The target is a PqqD family peptide modification chaperone from an unclassified Mesorhizobium.

Target sequence: MTAYLFNADKFAFEVFADEIVVLDITEGTYFALGGWVVEIWPALAARQPVELIADAISQRYGVSGGTIADELSGLVAKLKDEAILRDAEPTDEGMVLAGATGDFRPLSFEKHVDMQDLLTLDPIHDVDPQKGWPSY

Starting binder: MSRREKIRKKLYILIIRLIRRFGDDDDDDDDDDIEALAAAAAQNDEYFVYAFKLLRKAYRRRR

Here is the predicted structure of the unmutated complex.
Amino acid sequence: MTAYLFNADKFAFEVFADEIVVLDITEGTYFALGGWVVEIWPALAARQPVELIADAISQRYGVSGGTIADELSGLVAKLKDEAILRDAEPTDEGMVLAGATGDFRPLSFEKHVDMQDLLTLDPIHDVDPQKGWPSY
Amino acid sequence: MSRREKIRKKLYILIIRLIRRFGDDDDDDDDDDIEALAAAAAQNDEYFVYAFKLLRKAYRRRR
Repeated sequence: MTAYLFNADKFAFEVFADEIVVLDITEGTYFALGGWVVEIWPALAARQPVELIADAISQRYGVSGGTIADELSGLVAKLKDEAILRDAEPTDEGMVLAGATGDFRPLSFEKHVDMQDLLTLDPIHDVDPQKGWPSY
Repeated sequence: MSRREKIRKKLYILIIRLIRRFGDDDDDDDDDDIEALAAAAAQNDEYFVYAFKLLRKAYRRRR
């Protein structure tokens, strides 16, 4: 079975009700992952077999396993291209998925570079944590 | 709220929660203030960038 691991050395993520946000801590690019990935992101990011994830979602929504596997494969390819996920050995620990979050929504992937662009424009400003948020 | 503002607000929340994990400490005022600051960051490039610069500084100190 096939599994992946979140690249925690370079990225952080947060799970929101409707999407996952992923941030590159060094470069400032960030990503939004939408659709049913919200329900399975912790499993996908922590070496749970993608075949078991796909089976669970197919069963949950009554969508063919082929459709689910194709969507998941497409998203994973993008996440690997960005180094957010890497290949890993599957774990045999029990899989825990979040409950359904609503109607079936197809997977989506957004990449945002506006933070990175802004950092390029203002490389000299230092941050003073003792002054609080933001002075100007 | 526009998509740009929604995603920036969420990113800001992520950044602040991560700063708290790297640093120590100060968890009492932040829940109420984080929503107001996140709304400001969603509409203001300076607040948006400032939060990320704080994160990078906290991240370097932790390592």

Every structure and binding outcome here is computed rather than measured.

Q: Does the binder mutant R3L+Y47H+Y50D+A51V hold onto the target as well as the starting design?

A: No, it is predicted to hold on less well. L3 loses the salt bridges to target E19 and E110. D50 gives up tyrosine's contacts with target G132, W133 and P134 and puts a negative charge near target D126. Either could hurt, while positions 47 and 51 make no lasting contact.

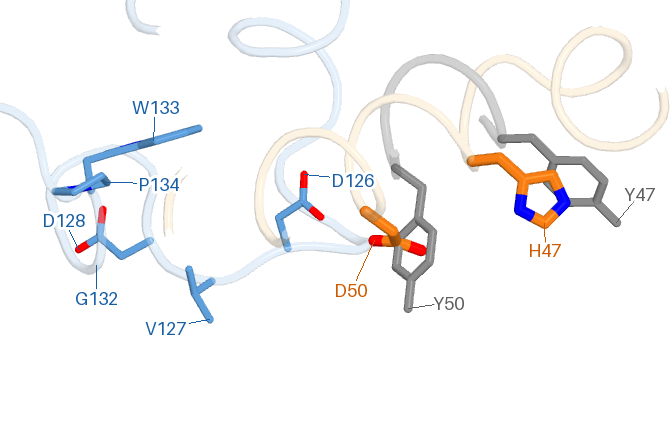
Y50D and Y47H with target D126, G132, W133 and P134, showing old side chains gray, new ones orange and target residues blue. Dashes in these pictures mark polar contacts in a single prediction; the discussion ignores those that don't recur across predictions.

Q: Where does L14N+E46A land relative to the parent sequence, our best design so far?

A: Far below it, with no reliable binding pose predicted. Binder L14, in helix 1, nestles among target A12, F13, E14, V21 and L23. Polar asparagine probably suits this largely greasy patch poorly, though the accompanying substitution at noncontacting E46 cannot be excluded.

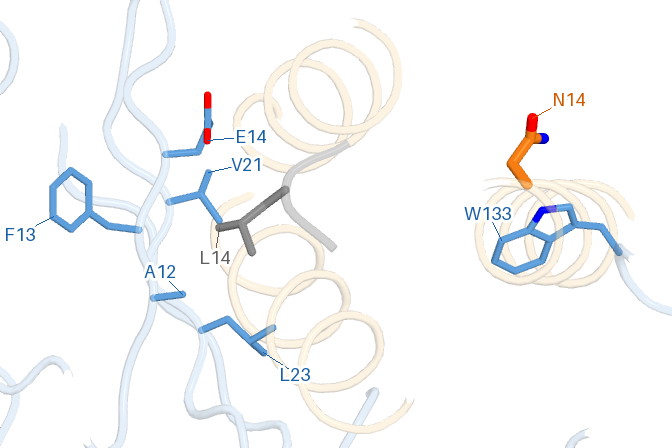
L14N overlaid on the parent pose, with target A12, F13, V21 and L23.

Q: Would we regret ordering R8E+L37E?

A: Probably; predicted binding gets worse. Binder R8 pairs with target D114, and glutamate turns that attraction into likely repulsion. In helix 2, position 37 also swaps target W133 for Y136.

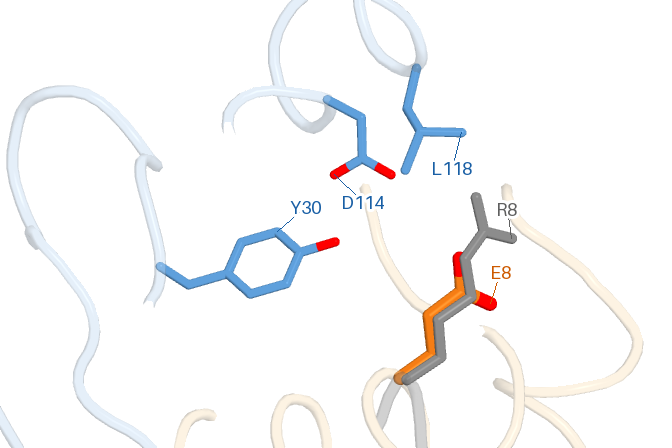
R8E with target Y30, D114 and L118.

Q: Does V49W+L54V reduce the binder's affinity?

A: Yes, modelled affinity decreases. In helix 3, W49 reaches beyond target L118 to L119 and I124, while V54 loses a marginal contact with target V127. However, binder F48 leaves target Y30 and binder K53 leaves target L119, so the bulky ring may unsettle its neighbors.

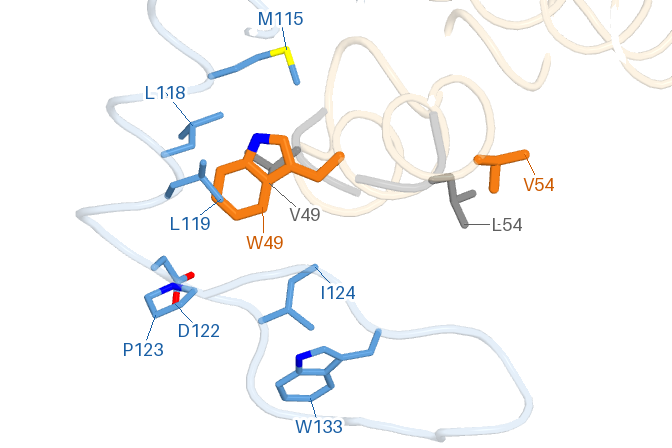
V49W and L54V with target L118, L119 and I124.

Q: Does L54A+L55W make the binder bind better?

A: No, it is predicted to bind worse. W55 keeps leucine's contact with target I25, but the pose shifts. Binder F48 loses target Y30 and M115, and binder F52 loses target I25. New contacts from helix 1 apparently fail to compensate.

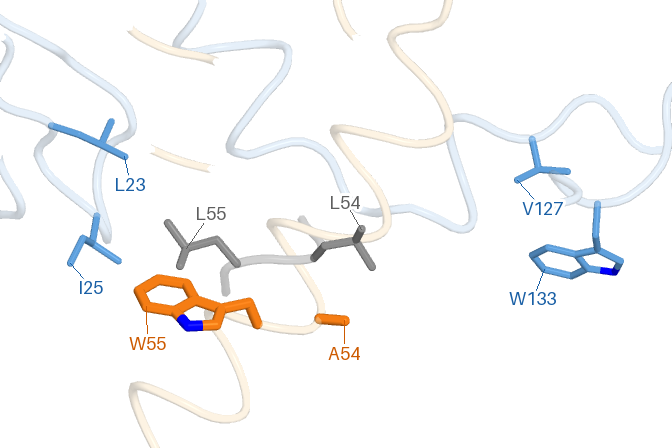
L55W and L54A with target L23, I25 and V127.

Q: Does I7V+Y47M hold onto the target as well as before?

A: Yes, and even better in the prediction, so this mutant becomes the parent sequence. The smaller V7 keeps target Y30 and H112 and trades V21 for A32. Binder L11 picks up target V21, and binder R4 gains a salt bridge to target D114. Helix 1 may sit more snugly, although M47, without a lasting contact, could contribute indirectly.

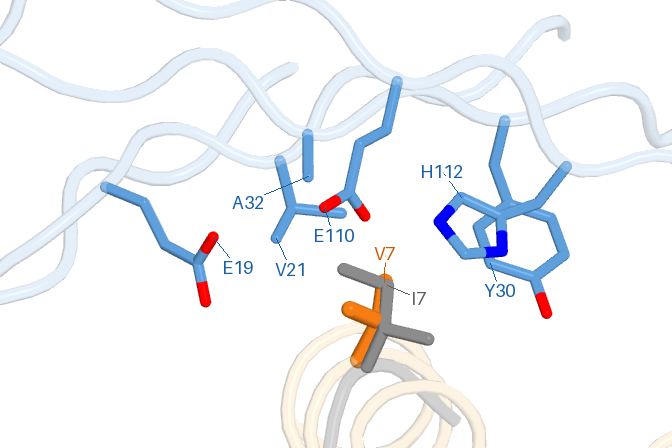
I7V with target V21, Y30, A32 and H112.

Q: Where does L11Y+R17M+R21K+F52L land relative to the parent sequence?

A: Far below it; no dependable complex is predicted. Binder L11 and F52 both cover target L23, with F52 also reaching target I25, G28, M115 and L119. Enlarging one and shrinking the other may spoil the fit, and M17 cannot keep the salt bridge to target E14.

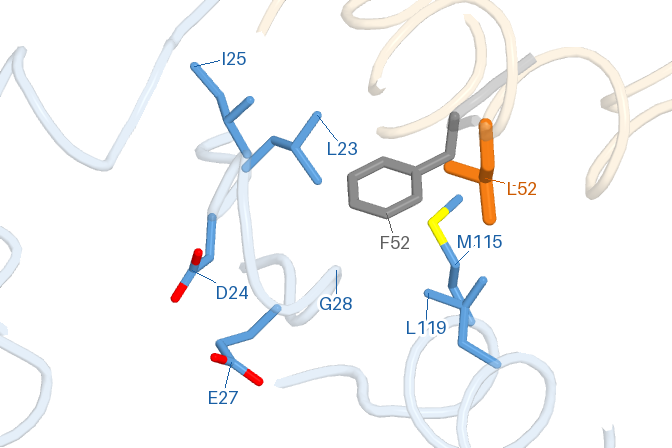
F52L overlaid on the parent pose, with target L23, I25, M115 and L119.

Q: Would we regret ordering V7Q+K10Y+L18F+Y50S?

A: Probably; predicted binding is far worse and the pose uncertain. Tyrosine cannot replace binder K10's salt bridges to target D18 and E19, and Q7 brings a polar group to the packing against target Y30 and A32. Both are plausible causes, but neither is isolated.

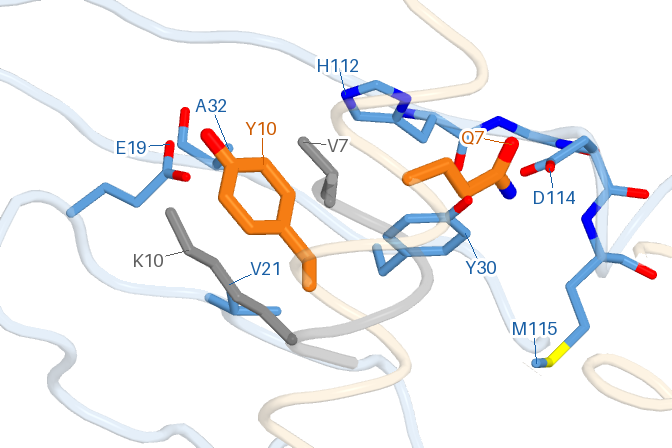
K10Y and V7Q overlaid on the parent pose, with target E19, V21, Y30 and A32.

Q: Does Y50S+K53R reduce affinity?

A: No, computed affinity is about steady, and the parent sequence stays. By now binder Y50 only grazes target P129, so its ring may be dispensable. R53 keeps lysine's charge and contact with target L119, but loses the hydrogen bond to target H125's backbone.

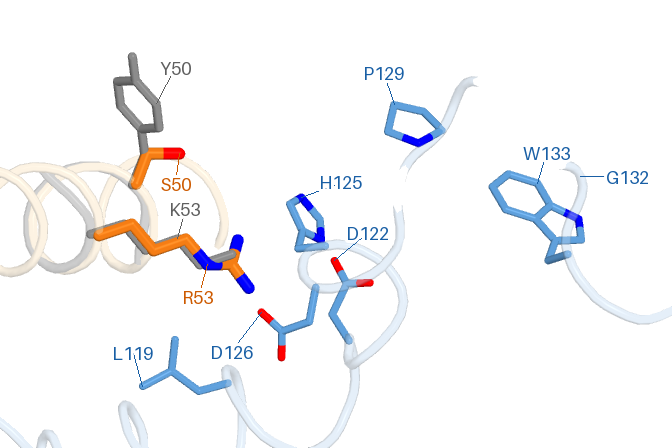
K53R and Y50S with target L119, D122, H125 and P129.

Q: Does D45T+Y50S improve binding?

A: No, predicted binding goes down. T45 rests against target L118 as aspartate does, and S50 loses only a glancing touch, so the contacts do not explain the drop.

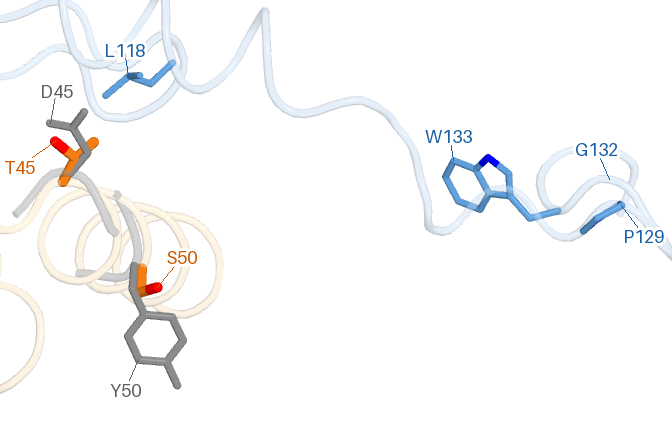
D45T and Y50S with target L118 and P129.

Q: Does K10F+L11I+L14A+F52L keep the parent sequence's grip?

A: No, its predicted grip is far weaker, with no trustworthy pose. F10 removes the charge facing target D18 and E19, while the other substitutions reshape or shrink the side chains around target L23. Being hydrophobic is apparently not enough without the matching shape and charge.

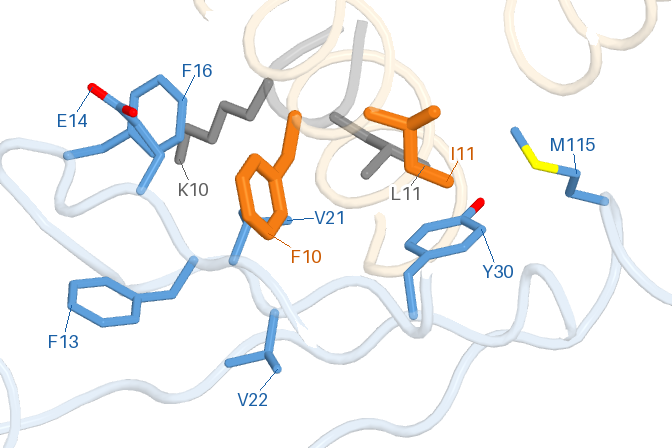
K10F and L11I overlaid on the parent pose, with target F16, V21 and Y30.

Q: Where does R3L+R17T+F48Q+K53P land?

A: Far below the parent sequence, without a convincing predicted pose. L3 and T17 cannot form the arginines' salt bridges to target E19, E110 and E14. Q48 removes the ring lying against target Y30 and M115, and proline may distort helix 3.

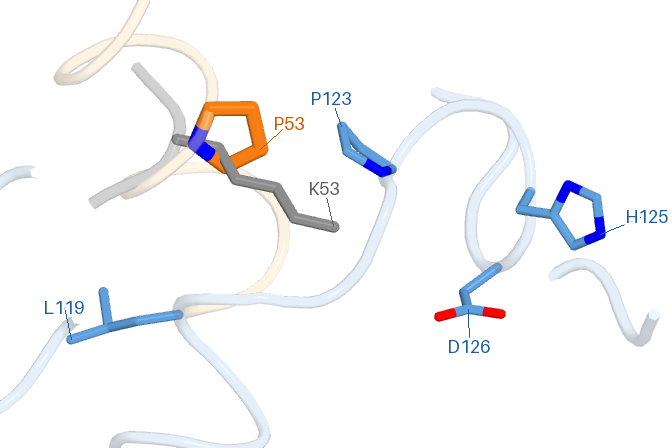
K53P with target L119, P123 and H125.

Q: Is R8H+R17D an order we would regret?

A: Probably; modelled binding gets far worse. H8 hydrogen-bonds to target Y30 and D114 but loses the salt bridge to the latter. D17 places an acid beside target E14, where arginine offers the opposite charge. Binder V7 and L11 also lose some packing, so both charge and fit may suffer.

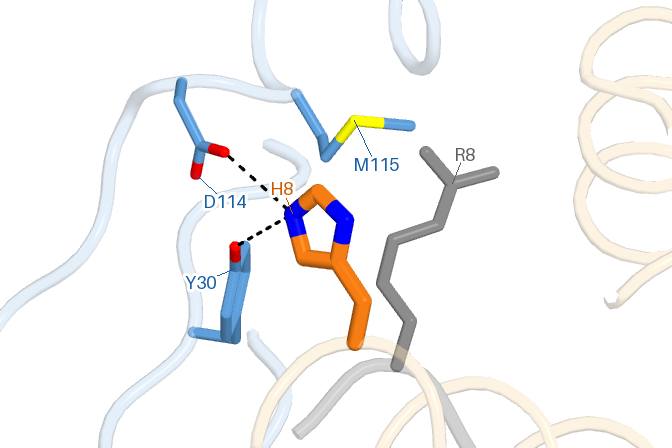
R8H with target Y30, D114 and M115.

Q: Does R8A+L11M+F48Y+Y59F lower affinity?

A: Yes, predicted affinity falls sharply, and the binder cannot be placed reliably. A8 cannot pair with target D114, while M11 and Y48 alter the packing around target Y30. F59 lacks the hydroxyl that probably bonds to target D9's backbone. Their separate costs are unknown.

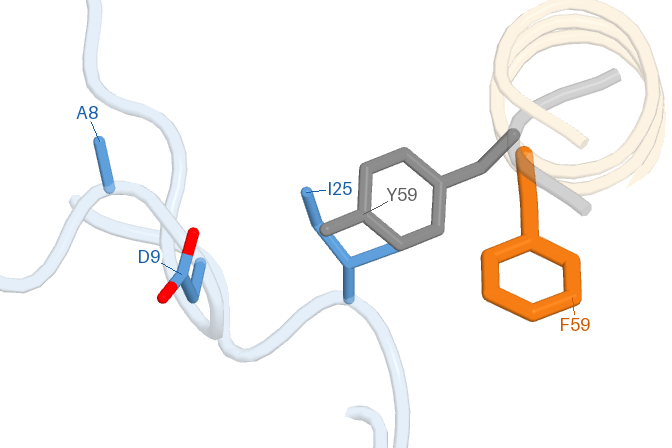
Y59F overlaid on the parent pose, with target A8, D9 and I25.

Q: Does I13V+L18F bind the target better?

A: No, it is expected to bind worse. V13 still meets target F16, and F18 extends from target A12 to I25, while binder V7 loses target A32. The contacts offer no clear cause, and a longer reach evidently need not help.

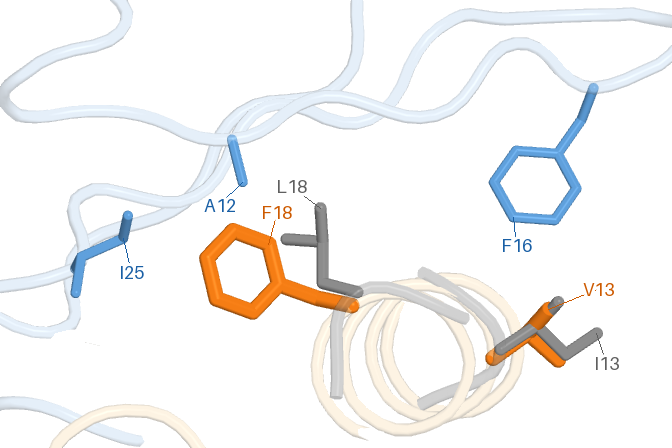
L18F and I13V with target A12, F16 and I25.

Q: Does I15V+D45R+V49I+K53L hold on as well as the parent sequence?

A: No, far less well in the model. R45 gains a salt bridge to target D114, and I49 adds target M115 and L119. But L53 loses the hydrogen bond to target H125, binder V15 and L14 retreat from target L23, and binder F48 leaves target Y30. Those losses seem to outweigh the gains.

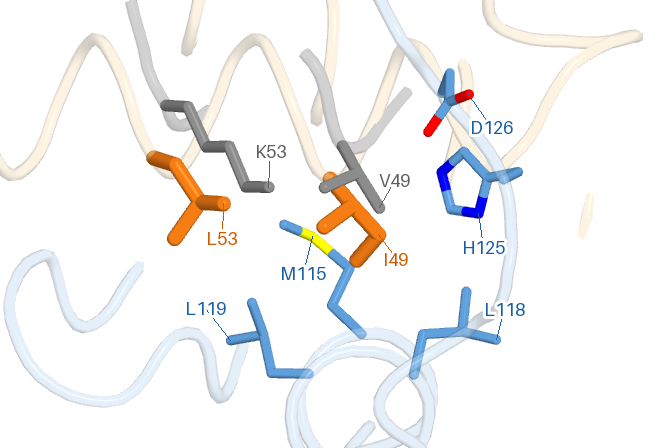
V49I and K53L with target M115, L118, L119 and H125.

Q: Where does R17H+Y50S+K53R+R63Q land relative to the parent sequence?

A: Above it in predicted binding, and all four substitutions carry forward. H17 replaces the salt bridge to target E14 with a hydrogen bond. R53 keeps target L119, forms a salt bridge to D122, and both leans on and hydrogen-bonds to H125. S50 and Q63 make no lasting contact. Since Y50S+K53R alone changes little, the gain appears to need R17H, R63Q or both.

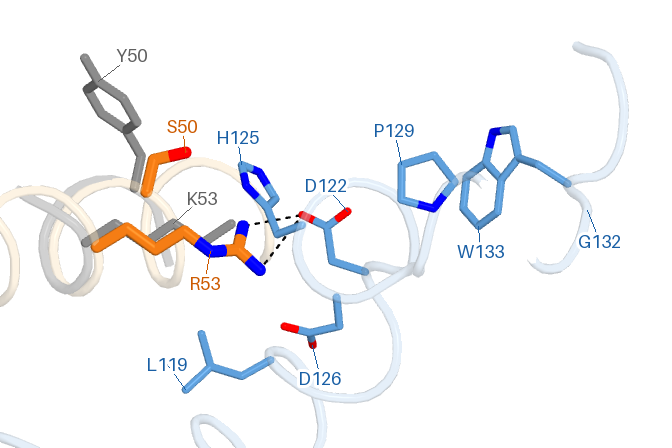
K53R and Y50S with target L119, D122 and H125.

Q: Would we regret ordering R3I+K10G+I13M+R53Y?

A: Probably; computed binding is far worse, with no credible pose. The mutant removes the positive partners of target D18, E19, E110 and D122. Glycine also leaves no side chain to cover target F16 and V21, and may loosen helix 1.

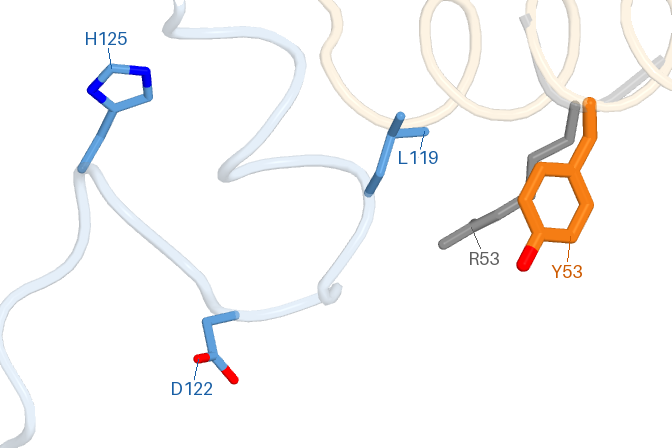
R53Y with target L119, D122 and H125.

Q: Does R3Y+K10L+L55V+Y59M reduce affinity?

A: Yes, predicted affinity drops steeply, and the pose is unresolved. Leucine can mimic lysine's greasy stem but not its charge, so L10 and Y3 plausibly leave target D18, E19 and E110 unpaired. M59 also removes the tyrosine that contacts target D9 and I25.

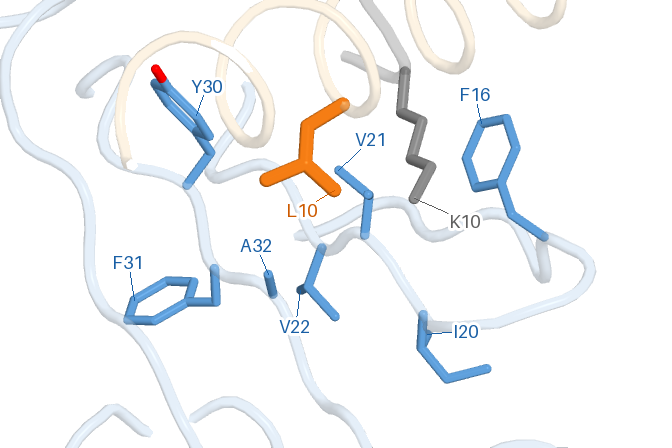
K10L overlaid on the parent pose, with target F16, V21 and Y30.

The best design overall carries I7V+R17H+Y47M+Y50S+K53R+R63Q. It is predicted to bind far better than the start, with a confidently modelled interface.

Final sequence: MSRREKVRKKLYILIIHLIRRFGDDDDDDDDDDIEALAAAAAQNDEMFVSAFRLLRKAYRRRQ

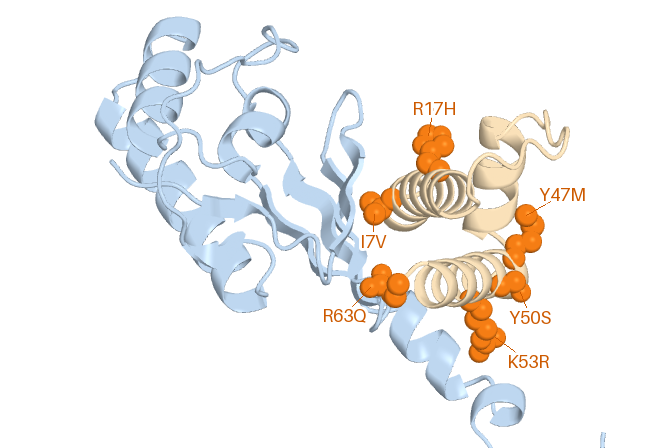
The final complex, with the target pale blue, the binder pale orange and substituted side chains as orange spheres.

So what does this target want? The predictions favor a closely fitted hydrophobic center. On binder helix 1, aliphatic V7, L11, L14 and I15 cover the target strands around V21, L23 and Y30, flanked by binder I13 and L18. On helix 3, aromatic F48 and F52 span from those strands to target M115 and L119, while compact V49 meets target L118.

Around that center, they favor partners for the target's acids: binder R3 and K10 for target D18, E19 and E110, binder R4 and R8 for target D114, and binder R53 for target D122. Binder H17 and Y59 supply hydrogen bonds to target E14 and the backbone of target D9.

They disfavor mutants that put acids at binder positions 8 or 17, strip the charge from 3 or 10, shrink 14 or 52, or add bulky rings at 18, 49 or 55. Because the substitutions come in groups, each of these single-position preferences remains an inference.